Interviewer: How does a binder grip a site made largely of loops, where prolines and glycines lie beside charged side chains? That is the problem posed by our target, an SMP-30/Gluconolactonase/LRE-like region domain-containing protein from Halomonas.

The target sequence, possibly one domain of the protein, is: MKRLADIGISNGLAFSPDRRWLYHTDSLSRQILRYAFDVGSGTLGKGESWVDLERLGLPGVPDGAAVDSEGCYWSALYGGGRIVRFSSGGELLAEHPVPCPHPTMVAFGGPDLRTLFITTATQHLDAAGKARWPMAGSLLEMKVGVAGLAEPAFGRV

The starting binder, a nanobody, is: QVQLQESGGGLVQAGGSLRLSCAASGTLFRINSMGWYRQAPGKEREFVATITSDGMTLYADSVKGRFTISRDNAKNTVYLQMNSLKPEDTAVYYCAVYEYRSRRSPDVEEYWGQGTQVTVSS

Predicted starting complex, target first:
């Protein structure tokens, strides 16, 4: 049995709302993995490939992520120029363009948790890329029709 | 081939308002964003505002609170409502459309209009 501590630091780490599922992103394989999580024992089941961006024909690599109150997984596609939303069953529900090739992380916030905040990177852009994408590196925000979850606190707050 | 036609520019007194529009003609497959850039004489082109195909908006700090970008998806038209205009807003305003090259590519093709002059007198 695998424990939560055995995963270490990983991109796209998020629990389902009921904490029965833990997701994490494997950027190198371009997959999102899913583990059954036993809340009582704190143990993880065997990880499985839940979403495979190559099979779905999506660009970039999955980076930061967050789960909303309906159990949907939102993923920043680094080098893919978009945020994507997957159902709890791994079905692609939406692709949201961003005006930058490198979204890195998403998080829900605002008073009603209905604002999606998106971080973006500039560090792989040359001068032509920065001229094309002048808002790269900015914090972006998008109003959404679904509330997020409060960020879980691992060992603080 | 995609062509962009800007309209709505002109001369206005400081404190006044103008509304720019930009209509895209031709076949657009998957739009990333549409937006506005501006260039004053002797200066580099600078970002003004952008709106993604599903409504995310971004503004340069210099226009935030005064300008509002919007779009009509059915007409592939983007609008820029410019209020509280200042002499430093004087520039040629260019419409830009960024379209994904394909679903599997992160790259975009850029389409630019010919520009429309906005002149704000003191």
């Amino acid at each position: 049995m695998k424990r939560l501590a055995d995963i270490g630091i990983s991109n796209g780490l998020a629990f389902s709302p009921d904490r029965r599922w833990l997701y994490h992103t494997d950027s190198l394989s371009r997959q999102i993995l899913r583990y059954a999580f036993d809340v009582g024992s704190g143990t993880l089941g065997k990880g499985e490939s839940w979403v495979d961006l190559e099979r779905l024909g999506l660009p970039g690599v999955p980076d930061g992520a967050a789960v909303d109150s309906e159990g949907c997984y939102w993923s920043a596609l680094y080098g893919g120029g978009r945020i994507v939303r997957f159902s709890s069953g791994g079905e692609l529900l939406a692709e949201h363009p961003v005006p930058c090739p490198h979204p890195t992380m998403v998080a829900f916030g605002g008073p009603d948790l209905r604002t999606l905040f998106i971080t973006t990177a500039t560090q792989h852009l040359d001068a032509a890329g920065k001229a094309r994408w002048p808002m790269a590196g900015s914090l972006l925000e998008m109003k959404v029709g679904v509330a997020g979850l409060a960020e879980p606190a691992f060992g603080r707050v | 081939q995609v062509q962009l036609q800007e309209s709505g520019g002109g001369l206005v007194q400081a404190g006044g308002s103008l509304r720019l529009s930009c209509a895209a003609s031709g076949t657009l497959f998957r739009i990333n964003s549409m937006g506005w850039y501006r260039q004053a004489p002797g200066k580099e082109r600078e970002f003004v505002a952008t709106i993604t195909s599903d409504g995310m908006t971004l503004y340069a700090d210099s226009v935030k609170g005064r300008f509002t970008i919007s779009r009509d998806n059915a007409k592939n038209t983007v609008y820029l409502q410019m209020n509280s205009l200042k002499p430093e807003d004087t520039a040629v305003y260019y419409c830009a459309v960024y379209e994904y090259r394909s679903r599997r590519s992160p790259d975009v093709e850029e389409y630019w209009g010919q520009g429309t002059q906005v002149t704000v007198s003191s």

Designer: Every structure here, and every verdict on binding, is computed rather than measured. Numbering runs sequentially along each chain and follows no antibody scheme. Each step mutates the reference, meaning the best design so far.

Interviewer: The binder's Leu58, in CDR2, rests against the target's Pro99, Met135 and Leu140. Would you expect leucine 58 to valine to loosen its hold?

Designer: No, the predicted hold tightens, and this becomes the reference. Val58 keeps only the Met135 contact, while the binder's Asp54 gains one with the target's Pro97. A shorter side chain may let CDR2 settle more comfortably.

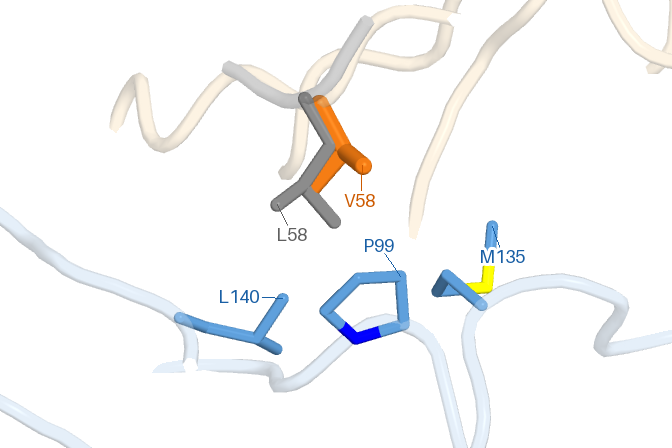
Leucine 58 to valine, with the old side chain gray, the new one orange, and the target's Pro99, Met135 and Leu140 blue. Dashes in these pictures mark polar contacts in a single prediction; only those that persist from model to model count as bonds in the text.

Interviewer: Also in CDR2, Thr52 lies against the target's Pro97 and Pro99. What's the likely effect of threonine 52 to phenylalanine?

Designer: Likely a large loss in binding, so threonine stays. The variant cannot be placed reliably on the target. I infer that these rigid prolines leave too little room for an aromatic ring.

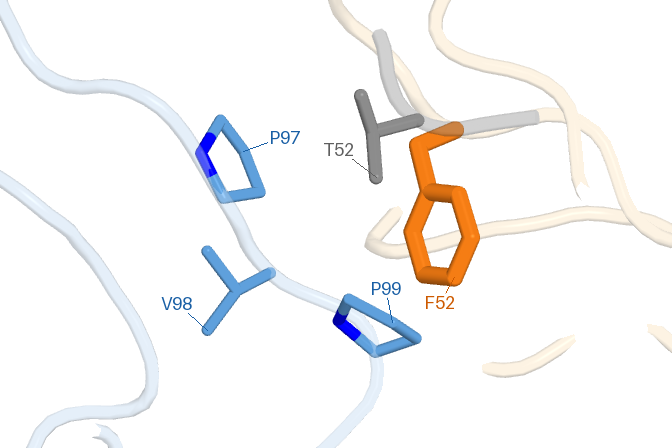
Threonine 52 to phenylalanine, beside the target's Pro97, Val98 and Pro99.

Interviewer: Arg30 in CDR1 forms a salt bridge with the target's Glu95 but sits near its like-charged Arg82. Is binding impaired by arginine 30 to serine?

Designer: Yes, impaired in the prediction, and the reference stands. Serine makes no lasting contact. The binder's Thr52 picks up the target's Val98, while the binder's Val108 leaves the target's Arg132. The salt bridge may be worth more than the repulsion costs.

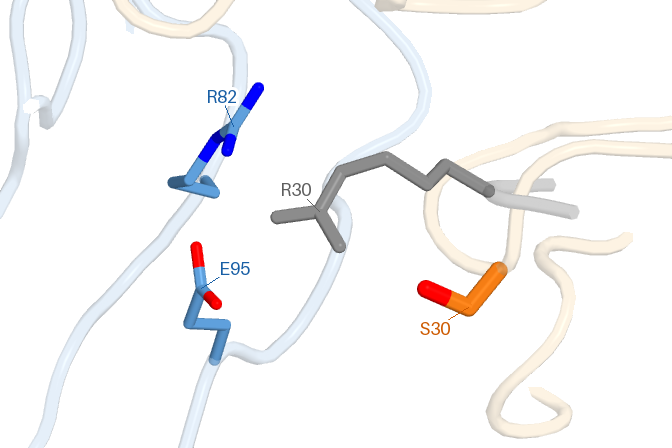
Arginine 30 to serine, with the target's Arg82 and Glu95.

Interviewer: Asp54 in CDR2 hydrogen-bonds to the target's His96 and touches both it and Pro97. What's your best estimate for aspartate 54 to serine?

Designer: It strengthens binding, by this estimate, and is carried forward. Ser54 has no stable contact, and the binder shifts. Its Asn32 gains a hydrogen bond to the target's Arg82, and its Tyr37 and Thr52 meet the target's Arg132 and Val98, respectively. In exchange, its Tyr100 loses a hydrogen bond to the target's Gly81 backbone, and its Arg103 lets go of the target's Arg82 and Glu95. Releasing the aspartate's contacts may allow a better overall fit.

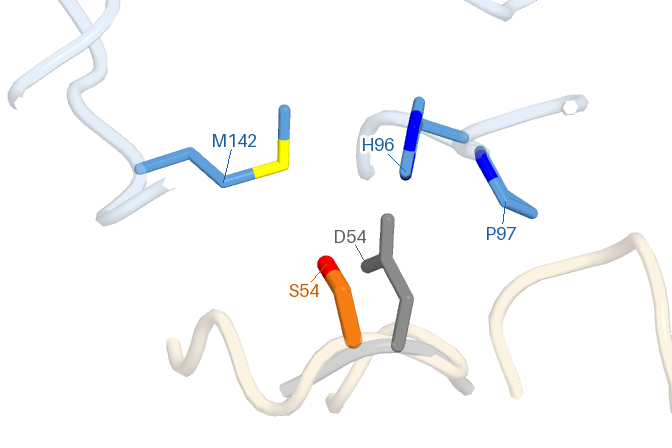
Aspartate 54 to serine, with the target's His96, Pro97 and Met142.

Interviewer: Ser102 in CDR3 only grazes the target's Pro59. Would you expect serine 102 to threonine to loosen the hold?

Designer: Yes, the modelled hold loosens, so serine remains. Threonine touches the target's Gly57, but the binder's Asn32 loses its bond to the target's Arg82, and the binder's Arg103 loses a salt bridge to the target's Glu54. The added methyl may nudge the loop out of position.

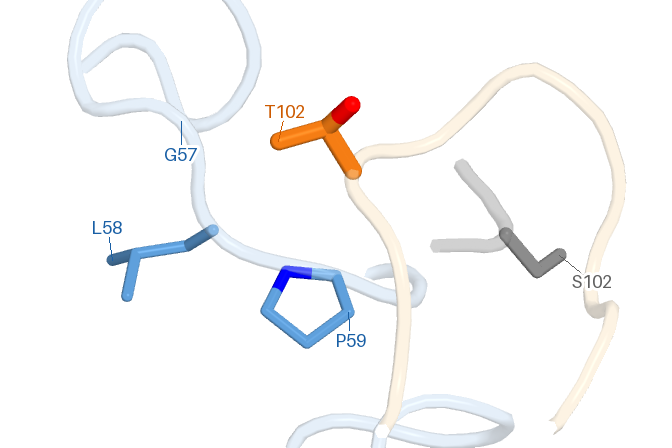
Serine 102 to threonine, with the old binder overlaid on the new pose near the target's Gly57, Leu58 and Pro59.

Interviewer: Ser53 in CDR2 just brushes the target's Pro97. What's the likely effect of serine 53 to leucine?

Designer: Likely a loss in binding, and it isn't kept. Leucine does lie against Pro97, while the salt bridge from the binder's Arg103 to the target's Glu54 disappears. Extra bulk here may disturb the fit elsewhere.

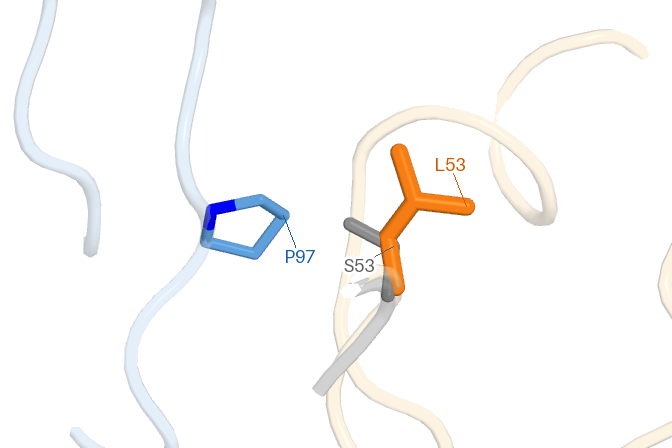
Serine 53 to leucine, beside the target's Pro97.

Interviewer: Tyr100 in CDR3 nestles among the target's Pro59, Gly79, Gly80, Gly81 and Pro101. Is binding impaired by tyrosine 100 to phenylalanine?

Designer: Yes, predicted binding is impaired, so tyrosine stays. Phenylalanine touches the same residues, but the binder's Asn32 loses its bond to the target's Arg82. The hydroxyl may suit these exposed backbone groups, though it has no hydrogen bond to the target in the reference.

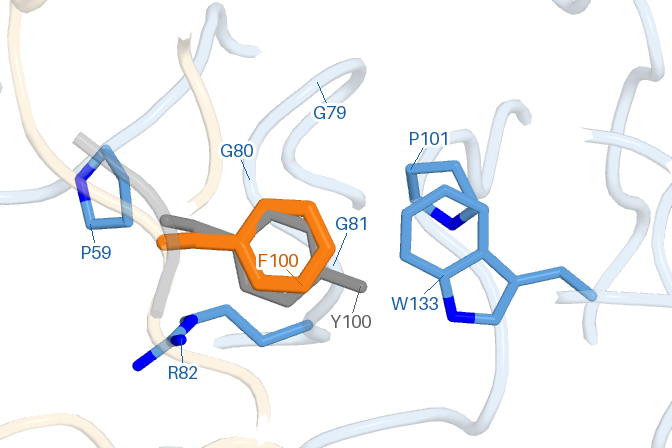
Tyrosine 100 to phenylalanine, among target residues including Pro59, Gly79, Gly80, Gly81 and Pro101.

Interviewer: Met56 in CDR2 leans on the target's Pro99. Could you estimate whether methionine 56 to serine strengthens, weakens or preserves binding?

Designer: It weakens it greatly, by this estimate, and is dropped. No trustworthy bound arrangement emerges. A short polar side chain probably cannot replace methionine's flexible, nonpolar cover over this patch.

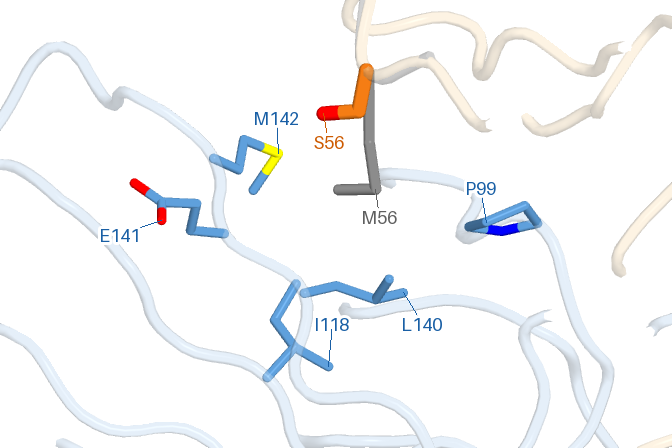
Methionine 56 to serine, with the variant overlaid on the earlier pose near the target's Pro99, Ile118, Leu140, Glu141 and Met142.

Interviewer: Tyr98 in CDR3 presses against the target's Arg132 and Trp133. Would you expect tyrosine 98 to phenylalanine to loosen the hold?

Designer: No, it is predicted to tighten it, giving a new reference. Phe98 keeps both contacts, although the binder's Arg103 loses its salt bridge to the target's Glu54. The ring seems to be what matters, and removing the hydroxyl may spare the cost of partly burying a polar group.

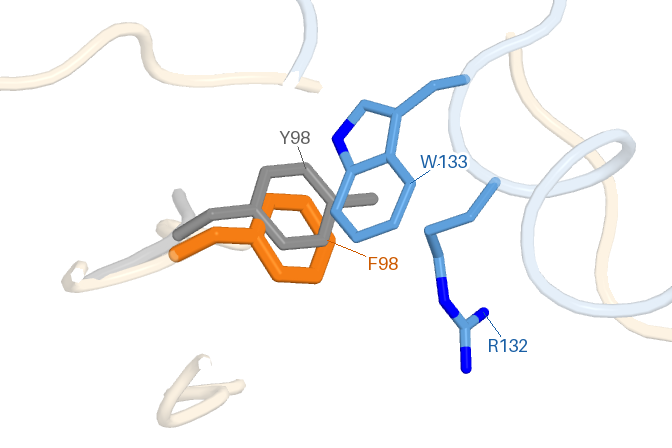
Tyrosine 98 to phenylalanine, with the target's Arg132 and Trp133.

Interviewer: Val58 in CDR2 now touches the target's Pro99 and Met135. What's the likely effect of the reversal, valine 58 to leucine?

Designer: Likely a loss in binding, so valine remains. Leucine reaches the same residues, so the contacts don't explain it, but both comparisons at this position favor the smaller side chain.

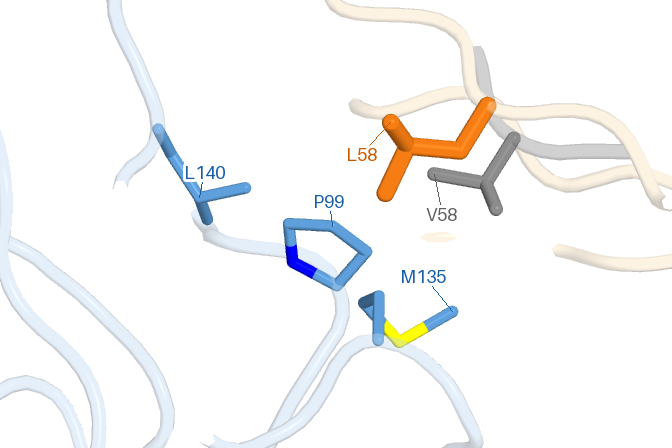
Valine 58 to leucine, with the target's Pro99, Met135 and Leu140.

Interviewer: Glu110 in CDR3 forms a salt bridge with the target's Arg132. Is binding impaired by glutamate 110 to leucine?

Designer: Yes, severely in the prediction, and glutamate stays. Leucine hardly reaches Arg132, and the binder moves. Its Tyr37 loses hold of that arginine, and its Asn32 trades the target's Arg82 for the Val98 backbone. Its Ser54 bonds to the target's His96, while its Arg30 approaches the like-charged Arg82. The salt bridge probably anchors the binder's orientation.

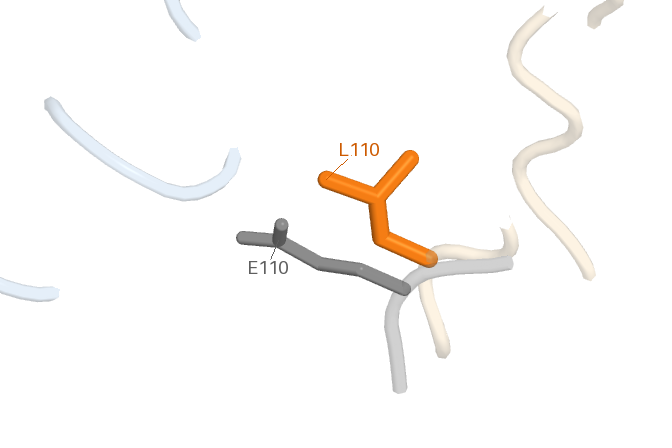
Glutamate 110 to leucine, with the old binder overlaid on the new pose and no target residue near enough to draw.

Interviewer: Ile31 in CDR1 hydrogen-bonds through its backbone to the target's Arg82. What's your best estimate for isoleucine 31 to threonine?

Designer: It preserves binding, by this estimate, leaving the reference unchanged. Thr31 has no persistent contact, but the binder's Arg30 gains a hydrogen bond to the target's Gly57 backbone and a salt bridge to its Glu95, while nearing its Arg82. These gains and losses may cancel.

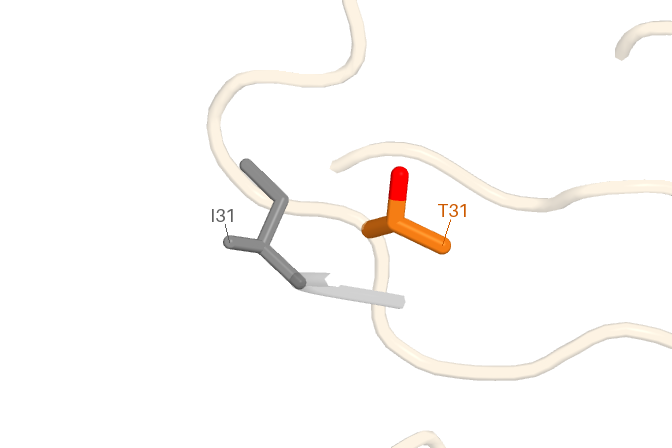
Isoleucine 31 to threonine, with the old binder overlaid on the new pose and no target residue within drawing range.

Interviewer: Ser105 in CDR3 sits against the target's Gly79. Would you expect serine 105 to glycine to loosen the hold?

Designer: No, the predicted hold is about the same, and the reference keeps serine. Glycine gives up the contact, which suggests it contributes little.

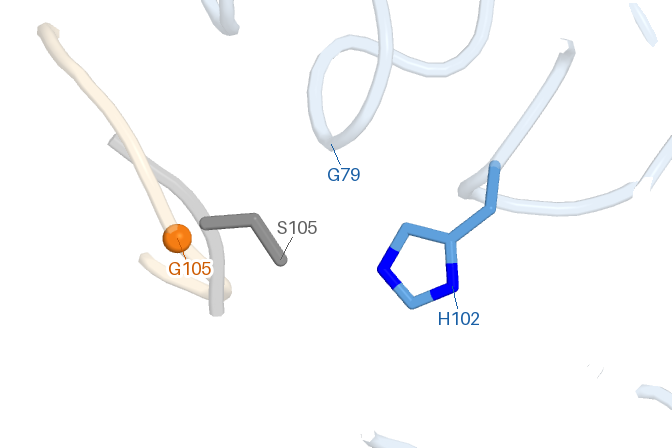
Serine 105 to glycine, with the target's Gly79 and His102.

Interviewer: Arg104 in CDR3 hydrogen-bonds to the target's Leu28 backbone and lies along its Val61. What's the likely effect of arginine 104 to serine?

Designer: Likely no real change in binding, so the reference stands. Serine keeps neither contact. Perhaps they only just repay the cost of immobilizing a long, flexible arginine.

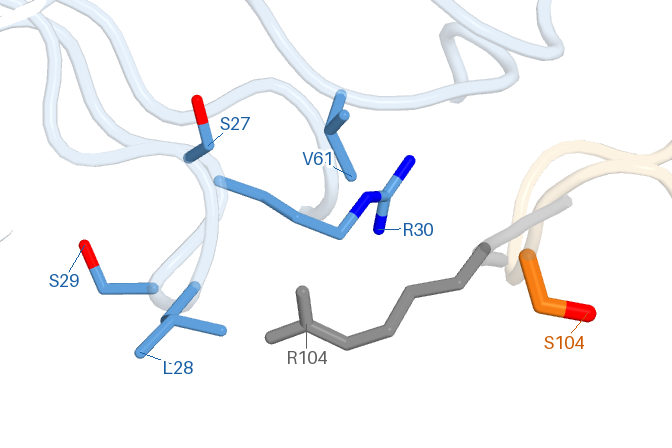
Arginine 104 to serine, with the target's Ser27, Leu28, Ser29, Arg30 and Val61.

Interviewer: Arg103 in CDR3 shares a backbone-to-backbone hydrogen bond with the target's Gly60. Is binding impaired by arginine 103 to glycine?

Designer: No, it's predicted to be preserved, though the mutation isn't adopted. Glycine makes the same bond, which needs no side chain, and that probably explains the tolerance.

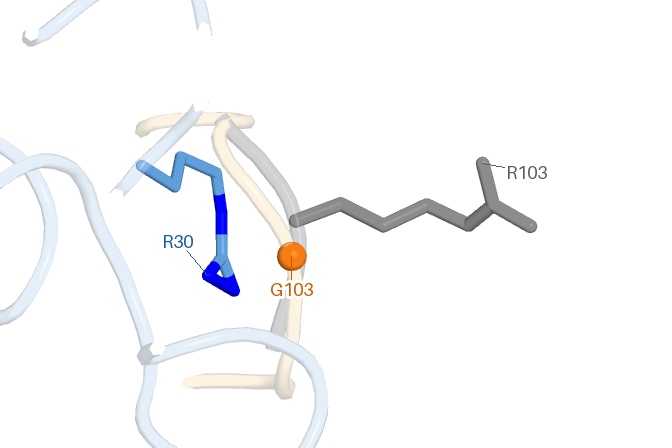
Arginine 103 to glycine, near the target's Arg30.

Interviewer: With Phe98 now in the binder, its Ser53 still only skims the target's Pro97. Would you estimate that serine 53 to leucine strengthens, weakens or preserves binding here?

Designer: Weakens, by this estimate, so serine stays. Leucine again settles on Pro97, and this time the binder's Asn32 loses its bond to the target's Arg82. In both backgrounds, the added contact seems to come at a price elsewhere.

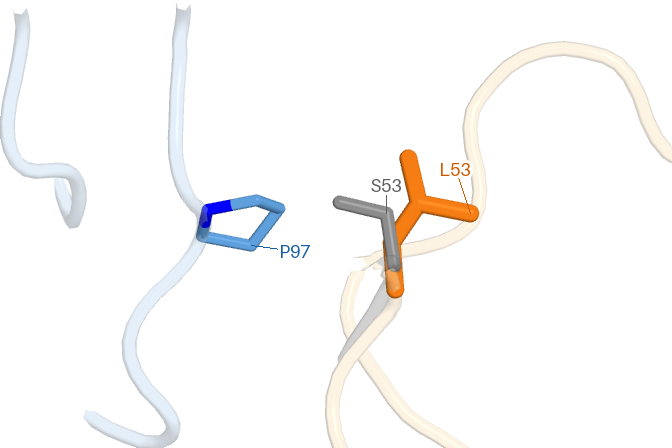
Serine 53 to leucine, next to the target's Pro97.

Interviewer: Which design comes out best overall?

Designer: The one combining leucine 58 to valine, aspartate 54 to serine and tyrosine 98 to phenylalanine. It is predicted to bind far better than the start, with moderate confidence in the modelled interface.

Its sequence is: QVQLQESGGGLVQAGGSLRLSCAASGTLFRINSMGWYRQAPGKEREFVATITSSGMTVYADSVKGRFTISRDNAKNTVYLQMNSLKPEDTAVYYCAVFEYRSRRSPDVEEYWGQGTQVTVSS

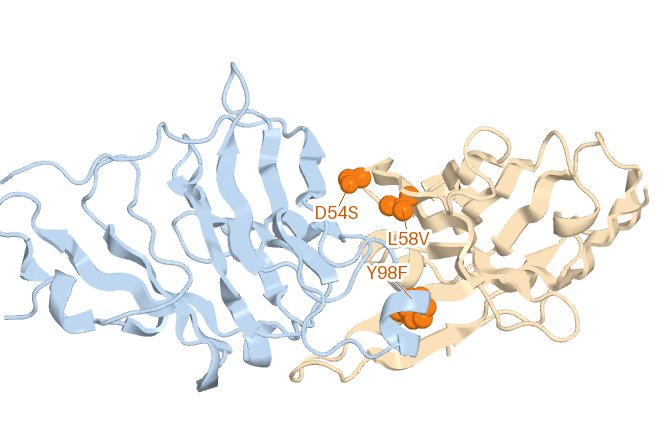
The whole final complex, with the target pale blue, the binder pale orange and the side chains that differ from the start as orange spheres.

Interviewer: So what does this target want from a binder?

Designer: Around the target's Arg132 and Trp133, the predictions favor a negative charge at binder position 110 and phenylalanine at 98. The framework contributes too, though untested by mutation, with Tyr37 and Trp112 on that arginine and Phe47 on the target's Pro134 and Met135.

Along the target's stretch from Pro97 to Pro99, they favor a closely sized CDR2: threonine at 52, serines at 53 and 54, a long nonpolar methionine at 56 and a compact valine at 58. In CDR3, they prefer tyrosine at 100, facing the target's glycine-rich loop, and serine at 102. The bond from the binder's Asn32 to the target's Arg82 vanishes in several poorer variants, so it may be worth protecting. Binder positions 31, 103, 104 and 105 each tolerate a smaller residue, tried singly.

The predictions argue against extra bulk at binder positions 53, 58 and 102, and against losing the arginine at 30 or the hydroxyl at 100. Above all, they disfavor a large ring at 52, a small polar residue at 56 and a nonpolar replacement for the charge at 110.